User: A loop tyrosine stands out on this bacterial MmcQ/YjbR family DNA-binding protein, with a nanobody's side chains gathered around it.

The target is: MPTSKQILNKLRRICLSYPDAEESETWGKPHFRVKNKIFCGFGEEEDGTPVIGFKLSMAHQKKVIARSGFWKAPYVGKHGWVSMDASKIKDWKKVEAFVDESFRLIAPKRTLAKLED

The starting nanobody is: QVQLVESGGGLVQPGGSLRLSCAASGSISSDTARGWYRQAPGKQRELVAHIDSDGDADYADSVKGRFTISRDNAKNTVYLQMNSLKPEDTAVYYCNEALPEDLWGVAFGGLPRGSWGQGTQVTVSS

Modelled complex:
């Protein structure tokens, strides 16, 4: 099983590749922000289980949270947020796709224009 | 650029009630979440309750059924009705206004970035 540090480092490479993306720590928990809005988060359950958070469209959220290891995020789930058990990720391409969708849902139009370049 | 002012704290006996108020002024967005957090001596600040712009509320397990959060958008004020108070409810209570996205991390003991009040003391003691 990869460590939380290894998982976080992979997530950093993905998230920080986006225009205007910044990593921040609020109360010791890493977050990835675009123009001050979180588009991807990293946390740990009480038992140490690493968790990745991202926003999907409502229709896509519904499909994804039906899968094992995914659930509707507390507090913000009505806005399309999903939490994912990151301890058993086998295919990081799927995580890249989730982060990409989250970024595109949250980033302002001017930032998104930088992706089309 | 939101300024938040808490009021309504005080000393109360176990089993008693208090109502906290959080008035907001300045550049207030209608899309933000408002919340109450508390910090007991020697402990970390923790969620008590939050309410979104639609009026949907969530509560910490330790206060469910005893506390009620409500929102008066006309007055830009959020309330926390605290009933059946216990000594373990003793803390400084802070109100917060934040972007909804910031709340994802709250499930893991994080705190939203947003704007914070200066706090109001609640003491439950016989």
């Amino acid at each position: 099983m990869p460590t939380s540090k290894q998982i976080l480092n992979k997530l950093r490479r993905i998230c920080l590749s986006y225009p205007d993306a910044e990593e921040s720590e609020t109360w010791g928990k890493p977050h990835f922000r675009v123009k001050n809005k979180i588009f991807c988060g990293f946390g740990e359950e009480e038992d140490g289980t690493p968790v990745i958070g991202f926003k999907l469209s409502m229709a896509h959220q519904k499909k994804v949270i039906a899968r094992s290891g995914f659930w509707k995020a507390p507090y913000v789930g009505k806005h399309g947020w999903v939490s994912m058990d990151a301890s058993k990720i086998k295919d990081w391409k799927k995580v890249e796709a989730f982060v990409d969708e989250s970024f595109r849902l949250i980033a302002p139009k001017r930032t998104l224009a930088k992706l089309e370049d | 650029q939101v300024q938040l002012v808490e009021s309504g704290g005080g000393l109360v006996q176990p089993g008693g009630s208090l109502r906290l108020s959080c008035a907001a002024s300045g550049s207030i967005s209608s899309d933000t979440a408002r919340g109450w957090y508390r910090q007991a001596p020697g402990k970390q600040r923790e969620l008590v309750a939050h309410i979104d712009s639609d009026g949907d509320a969530d509560y910490a397990d330790s206060v469910k059924g005893r506390f009620t959060i409500s929102r008066d958008n006309a007055k830009n004020t959020v309330y926390l009705q605290m009933n059946s108070l216990k000594p373990e409810d003793t803390a400084v209570y802070y109100c917060n206004e934040a972007l909804p996205e910031d709340l994802w991390g709250v499930a893991f003991g994080g705190l939203p970035r947003g704007s914070w009040g200066q706090g109001t003391q609640v003491t439950v003691s016989s």

How do they meet?

Reply: That tyrosine is target Y75, numbering each chain sequentially rather than by an antibody scheme. The binder's framework, CDR2 and CDR3 all touch it, and CDR3 also lies across the target's strands. Every structure and binding verdict here comes from computation, not measurement.

User: Does L111P tend to improve or spoil binding?

Reply: It is predicted to spoil it. Proline at this CDR3 position still rests on target W27, as leucine does, but binder W104 loses contact with target V51. The stiffer backbone may shift the loop.

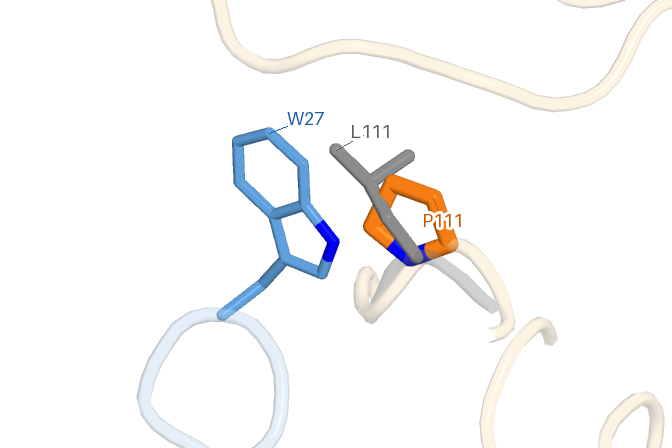
L111P beside target W27, with the old side chain gray, the new one orange and target residues blue. Each close-up shows one of several predicted models, with close polar atoms joined by dashes; the text goes by what most predictions agree on, which may be fewer bonds.

User: What is your verdict on D102W/W104F: help, hindrance or neither?

Reply: A large predicted hindrance. In the starting CDR3, D102 forms a salt bridge with target R33, while W104 lies against target G41, G53, W81 and their neighbors. The variant cannot be placed reliably, and neither mutation can be singled out.

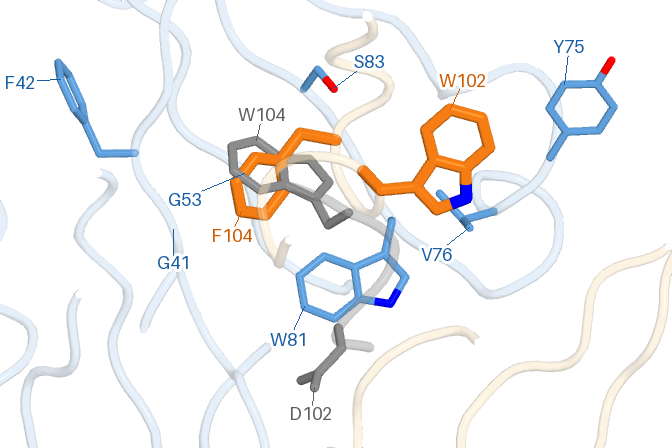
D102W/W104F with target residues including G41, G53 and W81.

User: Does P112L damage the interface?

Reply: Yes, binding is expected to suffer badly. This CDR3 proline only grazes target W27, yet with leucine there is no dependable bound arrangement. Proline may hold the loop in shape.

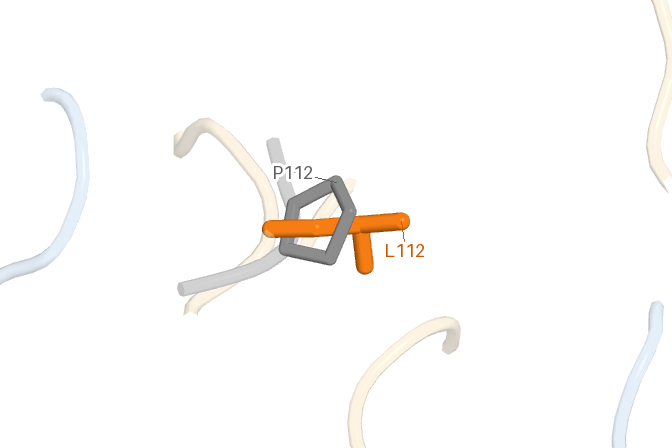
P112L laid onto the earlier design's pose, with no target residue close enough to draw.

User: Would L111R be preferred over the baseline, the best design so far?

Reply: No, the starting design is predicted to bind better. Arginine still lies against target W27, but binder D52 stops packing against target K78. The local contacts do not explain the preference for leucine.

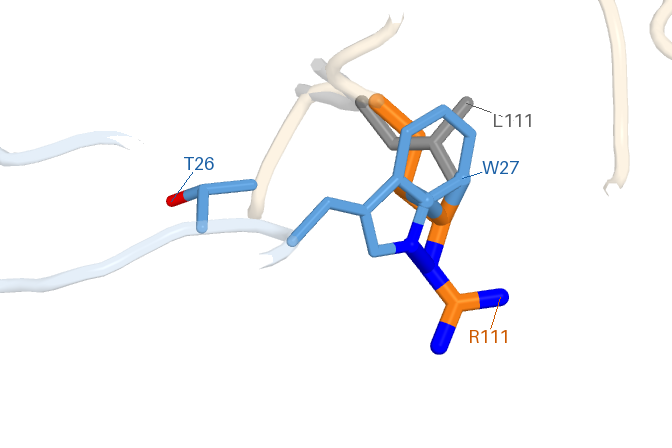
L111R beside target T26 and W27.

User: Any binding penalty from A107Y?

Reply: None; it is a predicted bonus, and joins the baseline. Like alanine, this CDR3 tyrosine meets target P74 and Y75, probably offering their rings more surface. Elsewhere, binder R113 gains a salt bridge to target E22, while binder D52 and V106 lose their packing against target K78 and Y75, respectively.

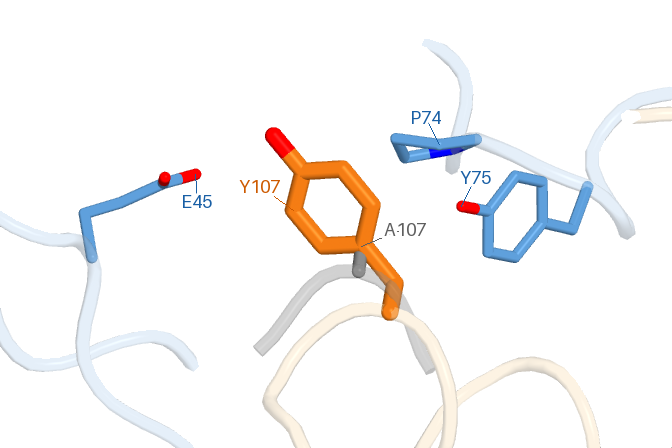
A107Y with target E45, P74 and Y75.

User: Is R113E likely to improve binding or spoil it?

Reply: The prediction is that it spoils it. In CDR3, arginine pairs with target E22 and hydrogen-bonds to target N36, despite the like charge of target R33 nearby. Glutamate trades these for a salt bridge to R33 and a hydrogen bond to target T26, apparently a poor exchange.

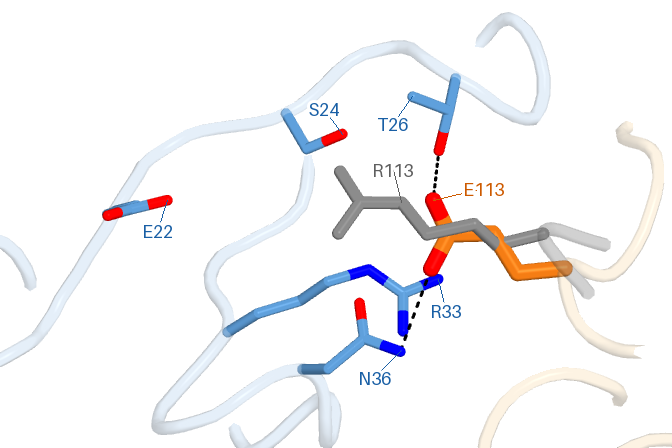
R113E among target E22, T26, R33 and N36.

User: Is W104F alone a help, a hindrance or neither?

Reply: Neither, really, as modelled, so tryptophan stays. Phenylalanine loses the hydrogen bond to target S83 and contact with target F42 and I52, but still covers target G41, G53, V76 and W81 and adds A73. This points toward D102W as the trouble in the earlier pair, though the baseline differs.

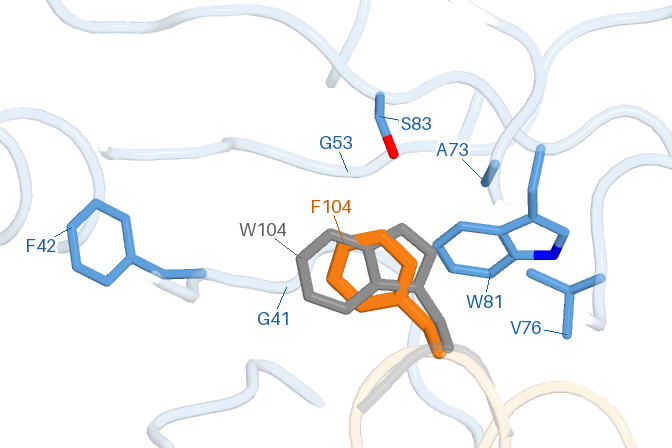
W104F against target G41, G53, A73, W81 and S83.

User: Does F108V/R113K harm the interface?

Reply: Yes, predicted binding suffers. In CDR3, valine keeps contact with target G43 and V51 and gains a backbone hydrogen bond to target E44, but loses the ring's packing along E44 and E45. Lysine keeps the bond to target N36 but not the salt bridge to target E22. Either loss could matter.

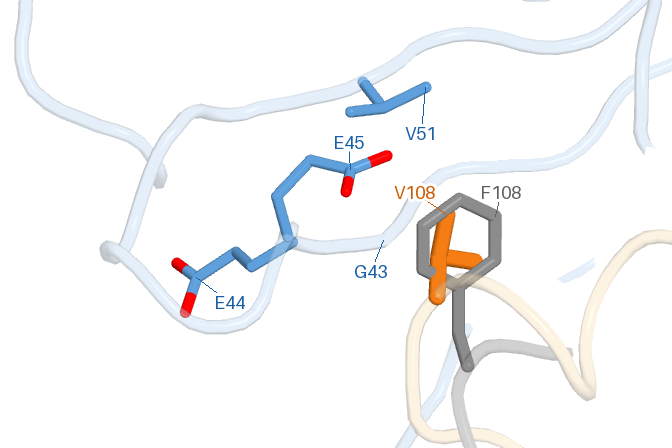
F108V with target G43, E44, E45 and V51.

User: Would the D102S variant be preferred for engaging the target?

Reply: No, the baseline is predicted to bind far better. Aspartate's salt bridge to target R33 disappears, leaving serine scarcely in contact, and binder R113 loses its pairing with target E22. A negative charge here appears important, consistent with the D102W/W104F variant.

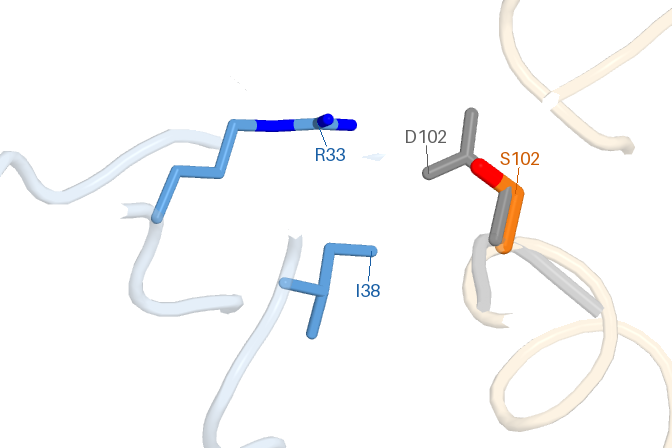
D102S near target R33 and I38.

User: Does Y107R carry a binding penalty?

Reply: Yes, a computed penalty. Arginine keeps contact with target P74 and gains a salt bridge to target E45, but leaves target Y75, and binder R113 again parts from target E22. Ring packing seems worth more here than the new charge pair.

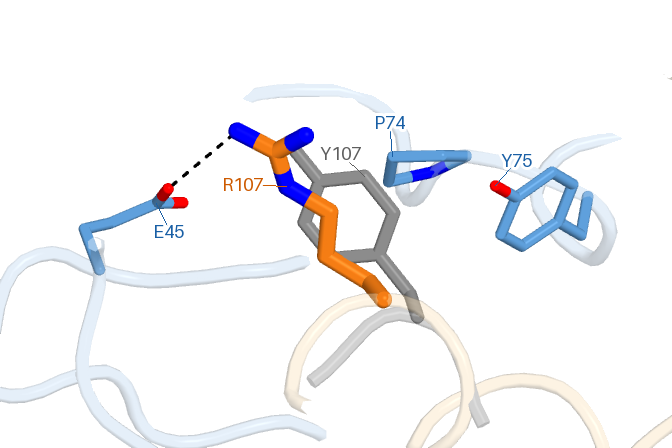
Y107R with target E45, P74 and Y75.

User: Does D54E tend to strengthen or weaken binding?

Reply: It seems to do neither in the prediction, and is not kept. Either acid at this CDR2 position forms a salt bridge with target K78, whose flexible side chain probably accommodates the extra length.

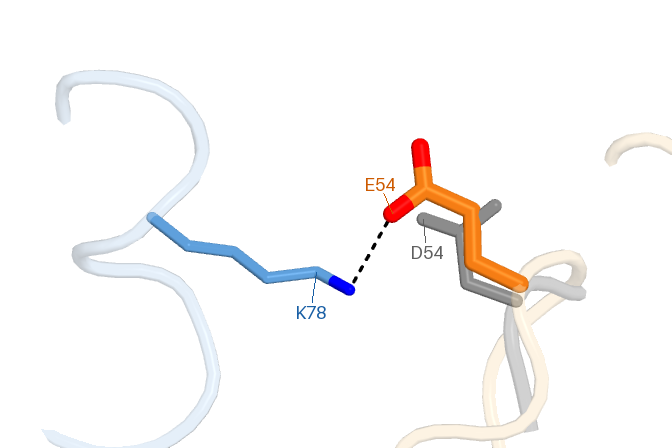
D54E beside target K78.

User: How would you judge G105A: help, hindrance or neither?

Reply: A predicted help, and it enters the baseline. Glycine at this CDR3 position only brushes target H31, and alanine brushes target I38 too. Binder Y107 gains packing and a hydrogen bond with target E45, while binder W104 trades target F42 and S83 for A73. Alanine may steady the loop, since its own contacts explain little.

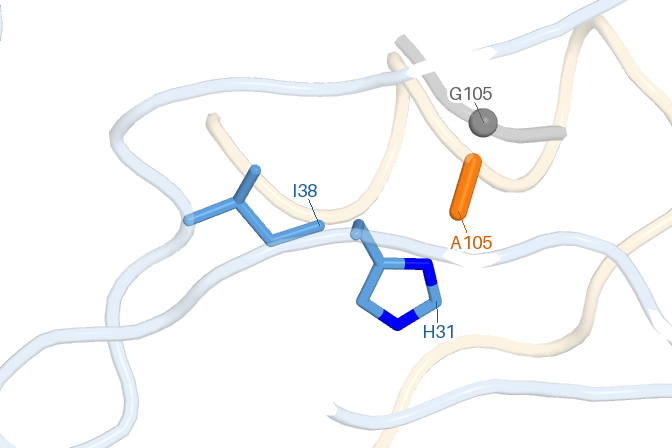
G105A near target H31 and I38.

User: Would L99Y damage the interface?

Reply: No, it is expected to benefit binding, and is carried forward. Leucine at this CDR3 position rests against target K37; tyrosine keeps that contact and reaches target N36. The wider coverage plausibly explains the gain.

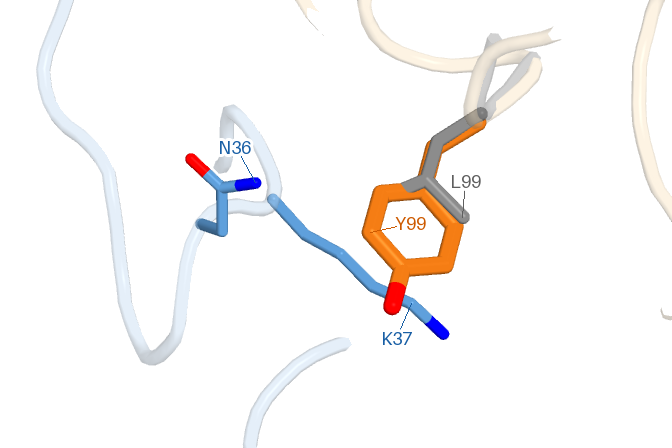
L99Y beside target N36 and K37.

User: Would G109A be preferred over the baseline?

Reply: No; neither is predicted to bind better, so glycine stays. This CDR3 position only grazes target W27, and alanine adds just a light touch on target T26, probably too little to matter.

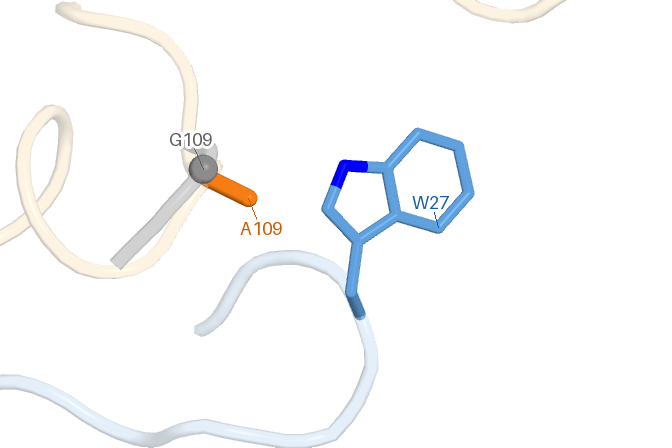
G109A near target W27.

User: Any cost to binding from P100I/F108W?

Reply: None; it is a predicted bonus, and both CDR3 mutations are kept. Isoleucine settles against target H79, which proline hardly reaches, and tryptophan adds target E45 to the contacts with G43, E44 and V51. Binder D31, in CDR1, also pairs with target K37, and binder D52 hydrogen-bonds to target H79. The credit cannot be divided between the mutations.

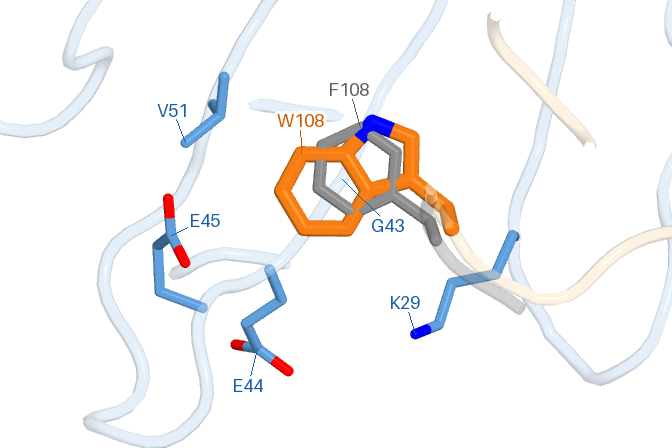
F108W with target K29, G43, E44, E45 and V51.

User: Does Y99E/W108N tend to improve or spoil binding?

Reply: It is predicted to spoil it severely. Glutamate keeps contact with target K37 but loses N36, and binder D31 loses its salt bridge to K37. Asparagine only skims the target patch around G43 and V51 that tryptophan covers. Losing that ring is a plausible cause, though it is not isolated.

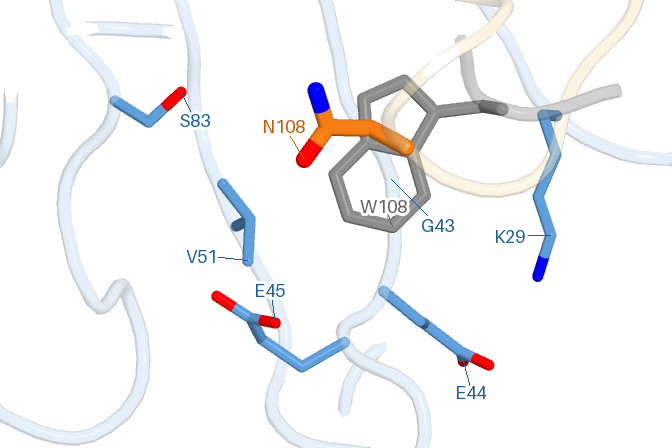
W108N with target G43, E44, V51 and S83.

User: Is E101W/R113E a help, a hindrance or neither?

Reply: A large hindrance, as modelled. In CDR3, tryptophan keeps glutamate's contacts with target K37 and I38 but loses target W81. Binder E113 gives up arginine's links to target E22 and N36 and hardly reaches R33. R113E is predicted to be unfavorable alone, so the share due to E101W is unclear.

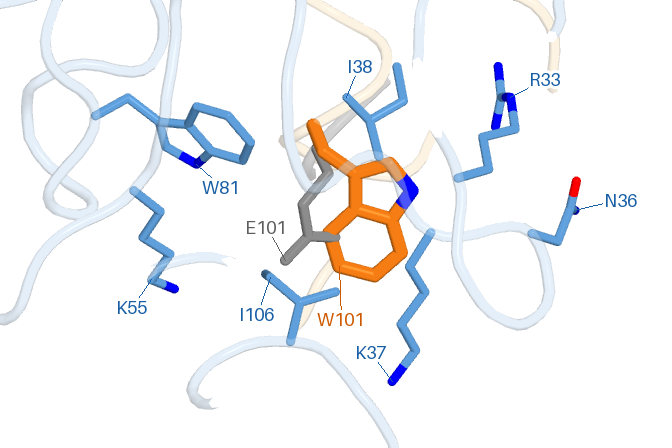
E101W among target R33, K37, I38 and W81.

User: Does Y99D/W108F damage the interface?

Reply: No, binding is predicted to hold about level, so the baseline stands. Aspartate loses target N36 but forms a salt bridge with target K37 as binder D31 loses its own. Phenylalanine still covers target G43 and E44. An acid at binder position 99 thus seems tolerable, casting suspicion on W108N earlier, although opposing effects could cancel here.

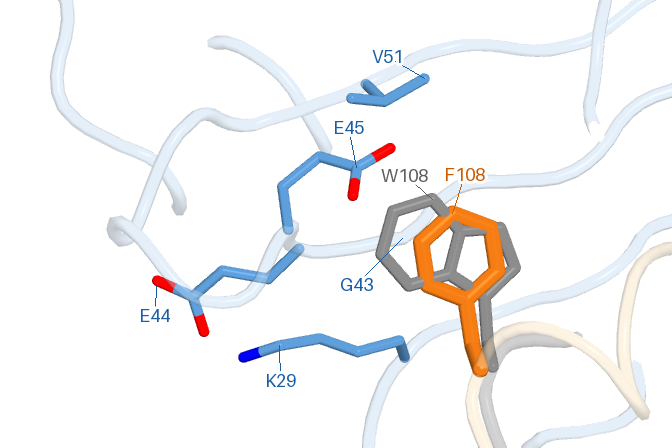
W108F with target G43, E44, E45 and V51.

User: Which design is best overall?

Reply: The one carrying L99Y/P100I/G105A/A107Y/F108W, predicted to bind far better than the start, with a confidently modelled interface.

Its sequence is: QVQLVESGGGLVQPGGSLRLSCAASGSISSDTARGWYRQAPGKQRELVAHIDSDGDADYADSVKGRFTISRDNAKNTVYLQMNSLKPEDTAVYYCNEAYIEDLWAVYWGGLPRGSWGQGTQVTVSS

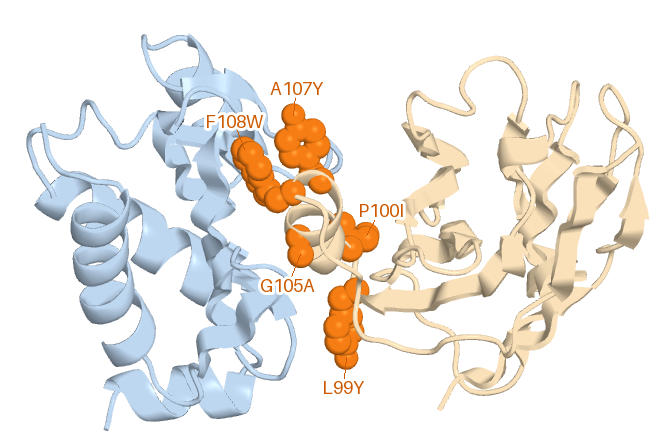
The final complex, with the target pale blue, the binder pale orange and side chains that differ from the start as orange spheres.

User: What does this target want from a binder?

Reply: The predictions favor a CDR3 that combines aromatic packing with well-placed charges. They favor tryptophan or phenylalanine at binder 104 over target G41, G53 and W81, tyrosine at 107 against target P74 and Y75, and probably an aromatic ring at 108 over target G43 and E44. Binder D102 pairs with target R33, and binder R113 with target E22 and N36.

They also favor binder Y99 beside target N36 and K37, alanine at binder 105, and I100 in combination with W108, while the framework and CDR2 support the target loop from Y75 to H79. They discourage removing the acid at binder 102, reversing the charge at 113, putting proline or arginine at 111 or leucine at 112, and giving up the ring at 107 or, less certainly, 108.